Mutating an antibody Fv against the ribonuclease P protein component of Spirochaeta thermophila

The starting design was an antibody Fv modelled against the protein component of ribonuclease P from Spirochaeta thermophila. All structures and changes in binding described here were predicted, and none was measured.

Target sequence: MKRSLTKKERLARPKDIQRLFLEGRKVRVKGAGLTFIENGRDYCRILFVVPRSIKSKVERNRLKRVARECVRLQKDLLPPGYDLALILFPGDYLYEARMEQFRSLLKAAELVGEMDRIS

Starting design: VH: QVQLVQSGAEVKKPGSSVKVSCKASGYTFTNHAMNWVRQAPGQGLEWMGEIDPEKDKTYYNEKFKAKATITADKSTSTAYMELSSLRSEDTAVYYCARYLGPGHPAFDYWGQGTTVTVSS VL: DIQMTQSPSSLSASVGDRVTITCRASQDIKKRLNWYQQKPGKAPKLLIYYAKTLQSGVPSRFSGSGSGTDFTFTISSLQPEDIATYFCQQSYKTPLTFGGGTKVEIK

In silico complex, binder last:
Amino acid sequence: MKRSLTKKERLARPKDIQRLFLEGRKVRVKGAGLTFIENGRDYCRILFVVPRSIKSKVERNRLKRVARECVRLQKDLLPPGYDLALILFPGDYLYEARMEQFRSLLKAAELVGEMDRIS
Amino acid sequence: QVQLVQSGAEVKKPGSSVKVSCKASGYTFTNHAMNWVRQAPGQGLEWMGEIDPEKDKTYYNEKFKAKATITADKSTSTAYMELSSLRSEDTAVYYCARYLGPGHPAFDYWGQGTTVTVSS
Amino acid sequence: DIQMTQSPSSLSASVGDRVTITCRASQDIKKRLNWYQQKPGKAPKLLIYYAKTLQSGVPSRFSGSGSGTDFTFTISSLQPEDIATYFCQQSYKTPLTFGGGTKVEIK
Repeated sequence: MKRSLTKKERLARPKDIQRLFLEGRKVRVKGAGLTFIENGRDYCRILFVVPRSIKSKVERNRLKRVARECVRLQKDLLPPGYDLALILFPGDYLYEARMEQFRSLLKAAELVGEMDRIS
Repeated sequence: QVQLVQSGAEVKKPGSSVKVSCKASGYTFTNHAMNWVRQAPGQGLEWMGEIDPEKDKTYYNEKFKAKATITADKSTSTAYMELSSLRSEDTAVYYCARYLGPGHPAFDYWGQGTTVTVSS
Repeated sequence: DIQMTQSPSSLSASVGDRVTITCRASQDIKKRLNWYQQKPGKAPKLLIYYAKTLQSGVPSRFSGSGSGTDFTFTISSLQPEDIATYFCQQSYKTPLTFGGGTKVEIK
């Protein structure tokens, strides 16, 4: 499975982002949130979001980088055709916990089935 | 380039057993679960079970749990299914099929099938 | 177990005709519905997964739609090479289950 995030997989257009947050379904676990909506394509597009309460540019960039890595390394878990926004809330979470937060969000979103056996 | 090659046709007597093989190539064997699907003559498809070769964990359709034993050998990239106590109703074509993955919940590659005929 | 009811069981159509096959699940399976083509004497071939996503290399005349319990598979313009039996399959809950198949023939 390819483990890169290409330019076409970036959710960037303001109208698309607005639609996602106005009409999308939202799920949350401790430490992370996911907003998602069907996009009509055969691939996903993703946006990485940092809470506004985090003012430090260094910390904001770190959280975005961690979020991007969590998706990049587990990209094969995503079903096709969704626009998604992943938000990591601040906290003393190890990298493995962040990876698990993403998997738990997919389960809460019902984007995986029983055969997938993610835990 | 992904390829699943199954063992050849078998003619068996009732009460015997058969072990069907499925050799995988063109991908990392442990990255994908292997599944077994049967098709009786003139009938539809039935999922029998799957093995996760990385974890050596097998999951069965309850209907086939007493009939089939699914295993895998990571060193040869080969999955196996053994059918025990064969009866005439076990006559079918048996396919191995690769599960693509959670985001792609389908069987993207299939073996050519192995015909097992059980007759007295 | 989730029962998949596929209709019709067979159909005949002319080259160029639009062909529609339906598949109904006994309970909500979200979009976890796949379509396979099986030609006589051959293994099934994946055409569509996740209700509507075409597998790589599959012609655009094939399409799928639906969610929940009601799903549709369409061949927009039937070609001679499309003679086959088509199966739906749910991938939401184990045991994975298939529809009974639809045999498509040319008049």

Numbering is sequential along each chain; antibody residues carry VH or VL, and unlabelled residues are the target's. The Fv sat mainly on the target's C-terminal stretch, Glu110 to Arg117, with both chains gathered around Met115. CDR-L2 covered Pro79, Pro80 and Tyr82, while CDR-H3 reached Asp76 and Leu77. Each trial was built on the parent sequence, the best design up to then, and compared with it.

1. VL Y92W changed a CDR-L3 tyrosine whose backbone hydrogen-bonded to that of Glu114. Set against the parent sequence, the variant had superior predicted binding and was carried forward. Tryptophan kept that bond and added packing against Glu110 and Gly113, although VL Arg32 slipped off Val112 and Gly113. The broader ring probably covered this loop better.

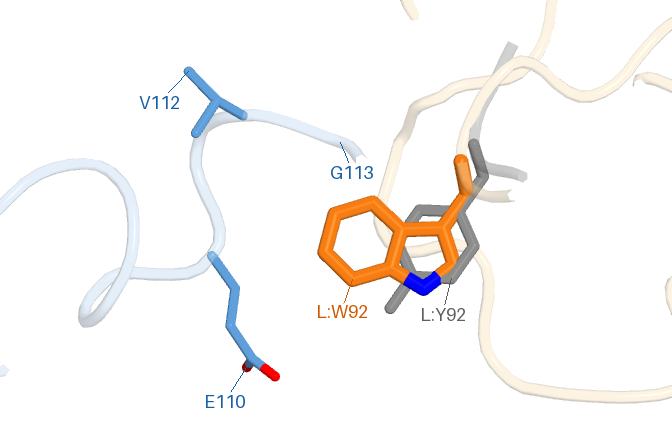
VL Y92W beside Glu110, Val112 and Gly113, with the old side chain gray, the new one orange and target residues blue. Only one of the repeated predictions is pictured each time, with dashes for its possible hydrogen bonds; the discussion ignores those that don't recur across predictions.

2. VH G101A added a methyl group to a CDR-H3 glycine that only grazed Asp116. Predicted binding went down. Alanine merely brushed Asp76 and Asp116, and the contacts offered no clear explanation.

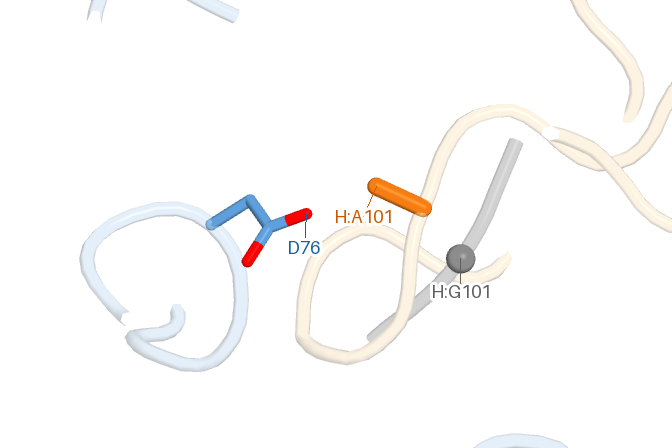
VH G101A near Asp76.

3. VH P53I + VH Y99V + VL W92Y replaced a proline without steady target contact, a tyrosine that touched Met115 and hydrogen-bonded to Asp116, and the new tryptophan. The way I saw it, this was a large loss for predicted binding. The complex could not be modelled reliably. Shrinking two interface aromatics was a plausible cause, but blame could not be divided.

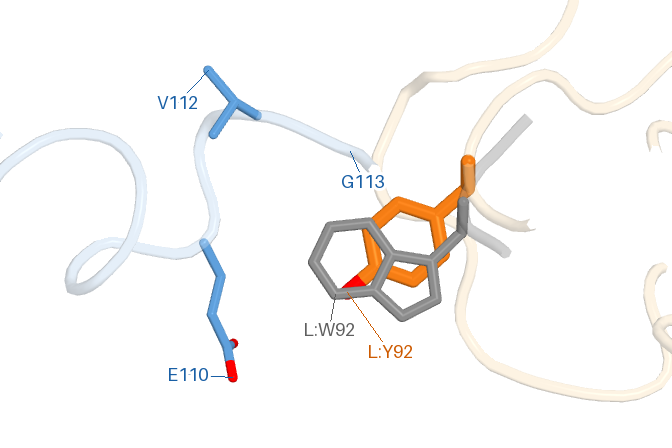
VL W92Y with Glu110, Val112 and Gly113.

4. VH F107Q + VL L96I altered a phenylalanine with no lasting target contact and a leucine resting on Met115. Basically, the pair reduced predicted binding sharply. Isoleucine still met Met115, but VH Tyr99 swapped its Asp116 bond for the Met115 backbone. Phenylalanine at the base of CDR-H3 commonly supports VH/VL packing, so glutamine may have unsettled the site.

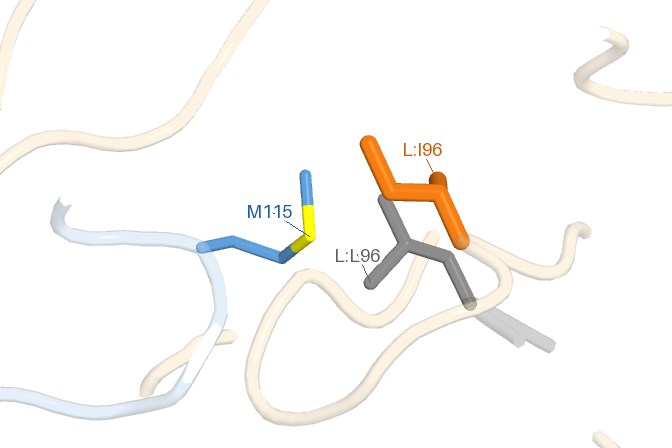
VL L96I against Met115.

5. VH Y99W + VL K93R changed the tyrosine bonded to Asp116 and a lysine that skimmed Glu114. The modelled complex appeared less stable than with the parent sequence. Arginine gained a salt bridge to Glu114, while tryptophan stayed on Met115 but lost the Asp116 bond. The missing hydroxyl or extra bulk may have outweighed the new charge pair.

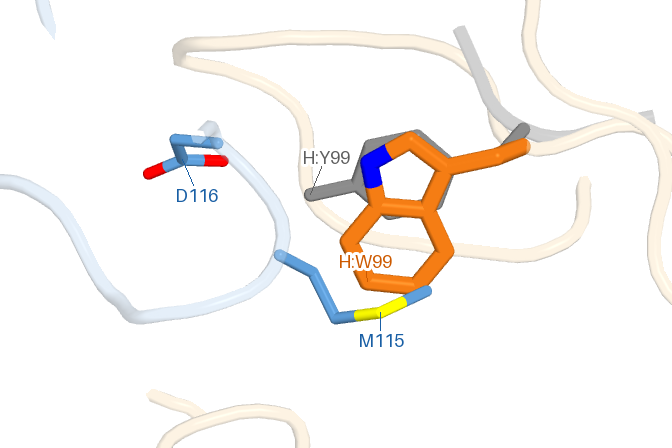
VH Y99W with Met115 and Asp116.

6. VH H104Q + VL T53H + VL T94S involved a histidine without stable target contact, a threonine on Pro80, and a threonine that hydrogen-bonded to Glu114 and touched Met115. Computed binding proved superior, making this the parent sequence. VL His53 lay on Pro80, VL Ser94 kept only its backbone bond to Glu114, and VH Trp47 now met Met115. A ring against proline might have helped, but this trial could not assign credit.

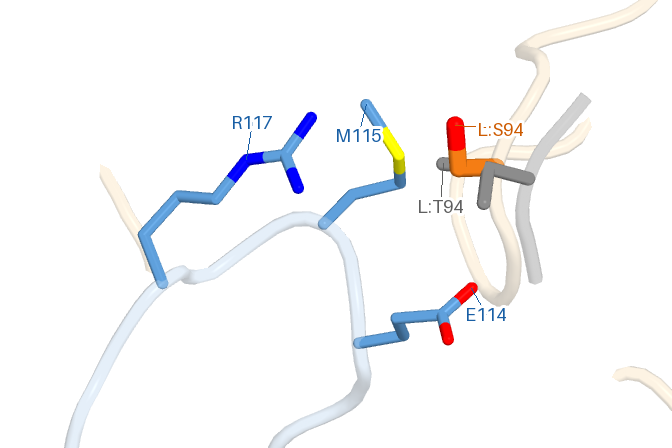
VL T94S with Glu114, Met115 and Arg117.

7. VL W92Y, alone this time, removed the indole then covering Glu110, Val112 and Gly113. Predicted binding fell. Tyrosine retained the Glu114 backbone bond but packed only against Gly113, supporting the idea that ring area mattered here.

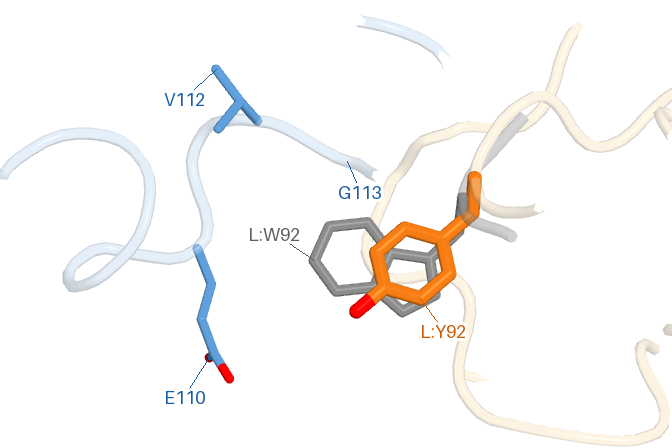
VL W92Y beside Glu110, Val112 and Gly113.

8. VL Y50D replaced the tyrosine lying across Pro79, Pro80 and Tyr82. I read the prediction as a loss for binding. Aspartate hardly reached the prolines, and CDR-H3 lost its backbone bond to Asp76. A short, charged side chain was probably a poor cover for this largely nonpolar patch.

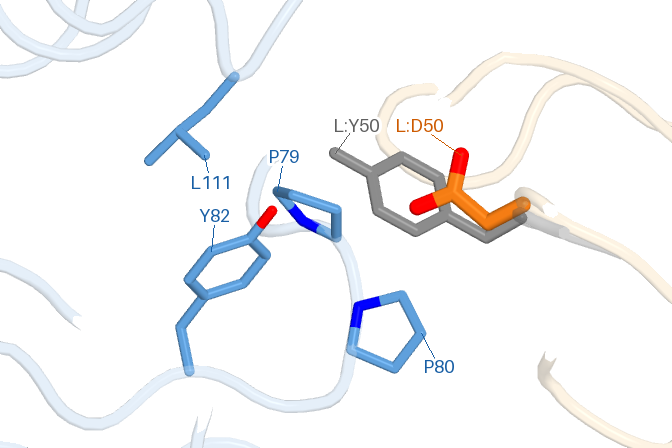
VL Y50D with Pro79, Pro80, Tyr82 and Leu111.

9. VL K30R + VL Y49H + VL Y50S changed a lysine paired with Glu110 and both tyrosines on Pro80. Together they reduced predicted binding. Arginine preserved the salt bridge, but histidine only grazed Pro80, and serine touched Pro80 while giving up Pro79 and Tyr82. Reduced aromatic cover seemed the likeliest cause.

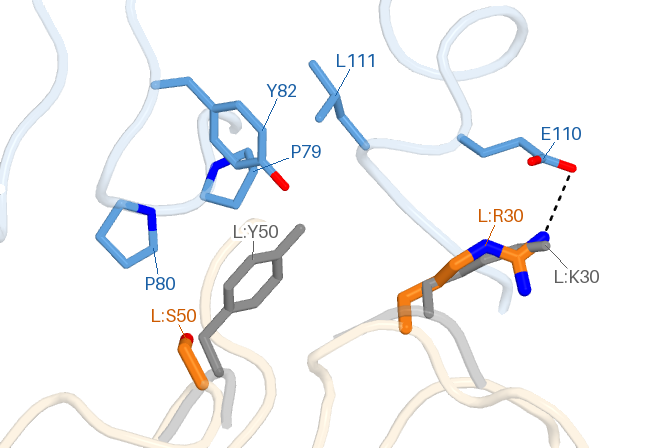
VL Y50S + VL K30R with Pro79, Pro80, Tyr82, Glu110 and Leu111.

10. VL H53T returned the histidine on Pro80 to threonine. The predicted complex looked less stable. Threonine made only glancing contact with Asp42 and Pro80, and CDR-H3 lost hydrogen bonds to Asp76 and Asp116. This single reversion suggested that histidine had contributed to the gain in trial 6.

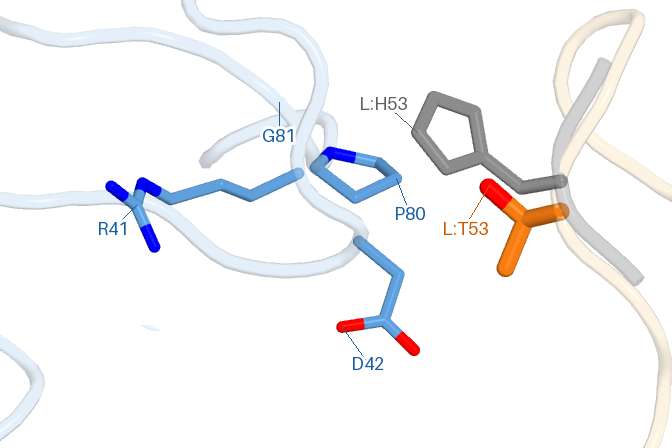
VL H53T near Arg41, Asp42, Pro80 and Gly81.

11. VH Y59G + VH Y99W + VH G103Y changed residues that respectively lay against Arg117, hydrogen-bonded to Asp116 and bonded backbone to backbone with Asp76. Predicted binding was far inferior to that of the parent sequence. No trustworthy arrangement of the complex emerged. Stripping one ring from Arg117 while forcing another into a close backbone contact could both have hurt.

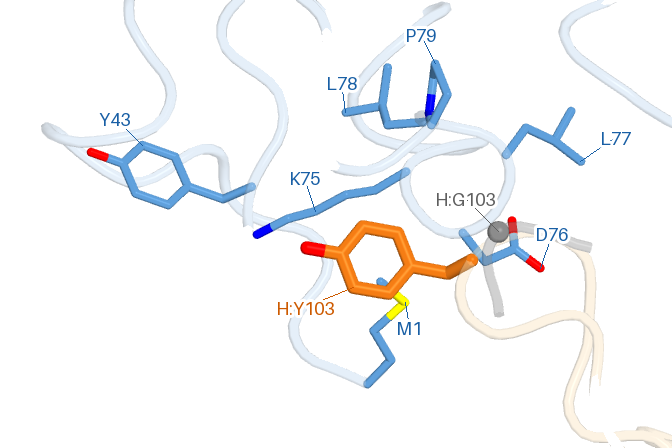
VH G103Y with Lys75, Asp76, Leu77, Leu78 and Pro79.

12. VL H53I put an aliphatic side chain in place of the histidine on Pro80. Computed binding dropped. Isoleucine packed against Asp42 and Pro80, but VH Pro102 left Leu77 and Asp116. Nonpolar contact alone was apparently insufficient, and the flat, polar imidazole may have fitted better than either branched residue.

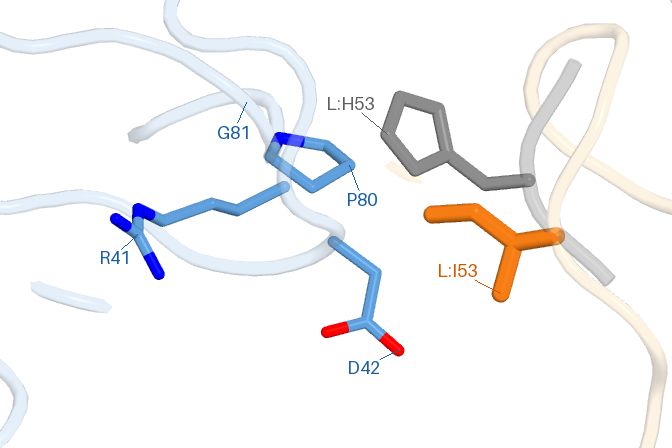
VL H53I near Arg41, Asp42, Pro80 and Gly81.

13. VH D52N + VL L96I neutralized an aspartate with no steady target contact and reshaped the leucine on Met115. To my eye this was a gain for predicted binding, and it became the parent sequence. Isoleucine stayed on Met115 and asparagine remained uninvolved, so the contacts did not explain it. With isoleucine tolerated here, VH F107Q became the stronger suspect in trial 4.

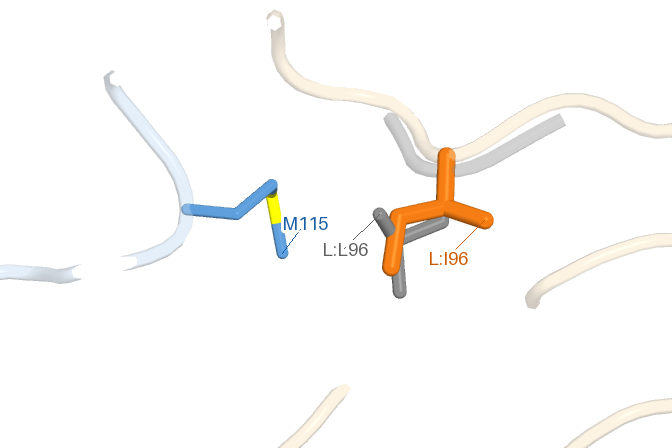
VL L96I beside Met115.

14. VH G101T replaced the CDR-H3 glycine, which by then had no consistent target contact. It basically left predicted binding as it was, and the parent sequence stood. Threonine packed against Asp76 while VH Tyr99 lost its Asp116 bond, perhaps an even trade. Size alone was thus unlikely to explain the earlier alanine result.

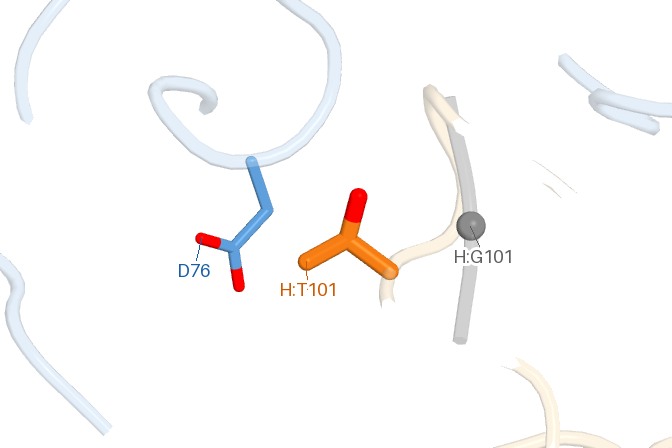
VH G101T beside Asp76.

15. VH F29L + VH G101T changed two residues, neither in regular contact with the target. The modelled complex appeared about as stable as before, and neither mutation was kept. Threonine now also hydrogen-bonded to the Asp76 backbone, but VH Tyr99 and VH Pro102 let go of Asp116. Again, gains and losses seemed to cancel.

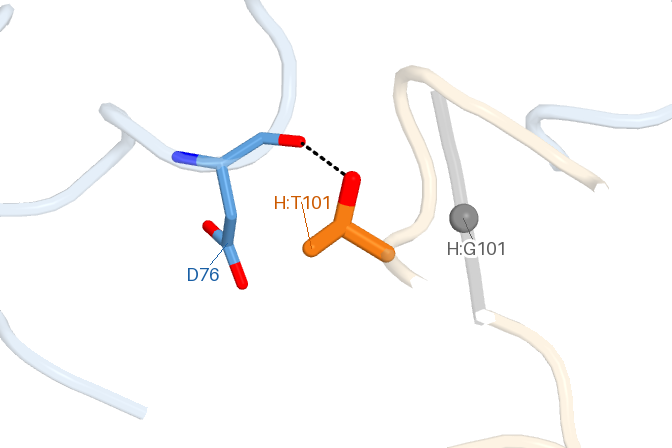
VH G101T with Asp76.

16. VH Y99L + VL S94T + VL I96V altered the residues engaging Asp116, Glu114 and Met115, respectively. Predicted binding was inferior to that of the parent sequence. Threonine regained a side-chain bond to Glu114 and valine still touched Met115, but leucine could not bond to Asp116. VH Glu50 and VH Tyr59 moved from Arg117 to Ile118, suggesting that the target's tail had shifted and sacrificed a salt bridge.

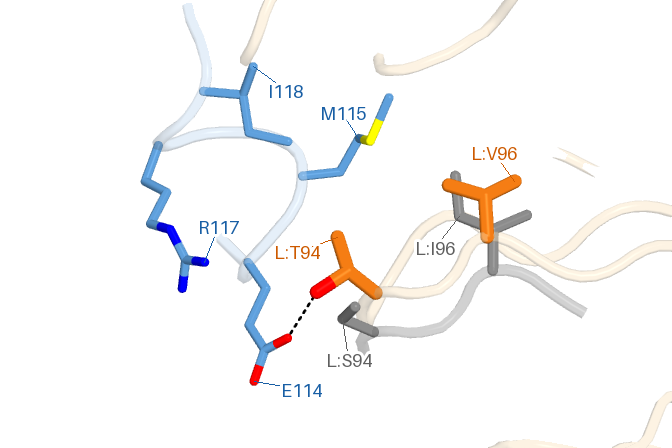
VL S94T + VL I96V with Glu114, Met115, Arg117 and Ile118.

The best design overall came from trial 13 and carried VH D52N + VH H104Q + VL T53H + VL Y92W + VL T94S + VL L96I. Its predicted binding was far better than the starting design's, and its interface was modelled with confidence.

Final design: VH: QVQLVQSGAEVKKPGSSVKVSCKASGYTFTNHAMNWVRQAPGQGLEWMGEINPEKDKTYYNEKFKAKATITADKSTSTAYMELSSLRSEDTAVYYCARYLGPGQPAFDYWGQGTTVTVSS VL: DIQMTQSPSSLSASVGDRVTITCRASQDIKKRLNWYQQKPGKAPKLLIYYAKHLQSGVPSRFSGSGSGTDFTFTISSLQPEDIATYFCQQSWKSPITFGGGTKVEIK

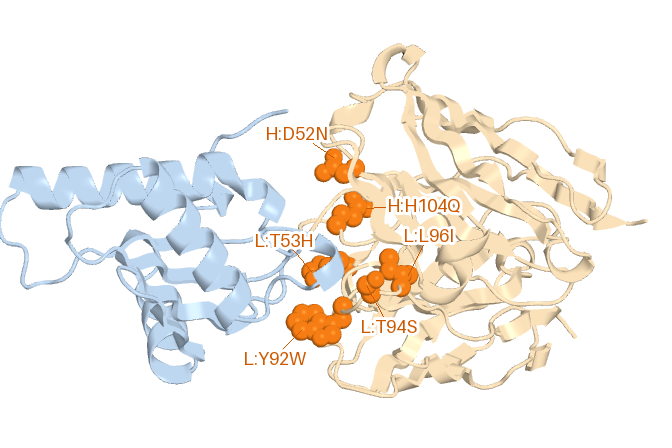
The whole final complex, with the target pale blue, the binder pale orange and side chains differing from the start as orange spheres.

The predictions favored broad rings on the target's loops: tryptophan at VL 92 over Glu110, Val112 and Gly113, and tyrosine at VL 50 with histidine at VL 53 around Pro80. Single mutations supported those three choices. The favored model also had VL Tyr49 on Pro80, nonpolar VH Trp47 and VL Ile96 on Met115, and backbone bonds from VH Gly103 to Asp76 and from CDR-L3 to Glu114.

Complementary charges completed that interface. VL Lys30 paired with Glu110, VL Lys31 and VL Lys52 with Glu38, VL Arg32 with Asp116, and VH Glu50 with Arg117, against which VH Tyr59 also lay.

The predictions argued against small polar residues at VL 50 and threonine or isoleucine at VL 53. Replacing VH Tyr99, VH Tyr59, VH Gly103 or VH Phe107 also looked risky, though each was changed only alongside other mutations. Extra contacts with Asp76 or Glu114 brought no predicted gain when the hold on Asp116 was lost with them.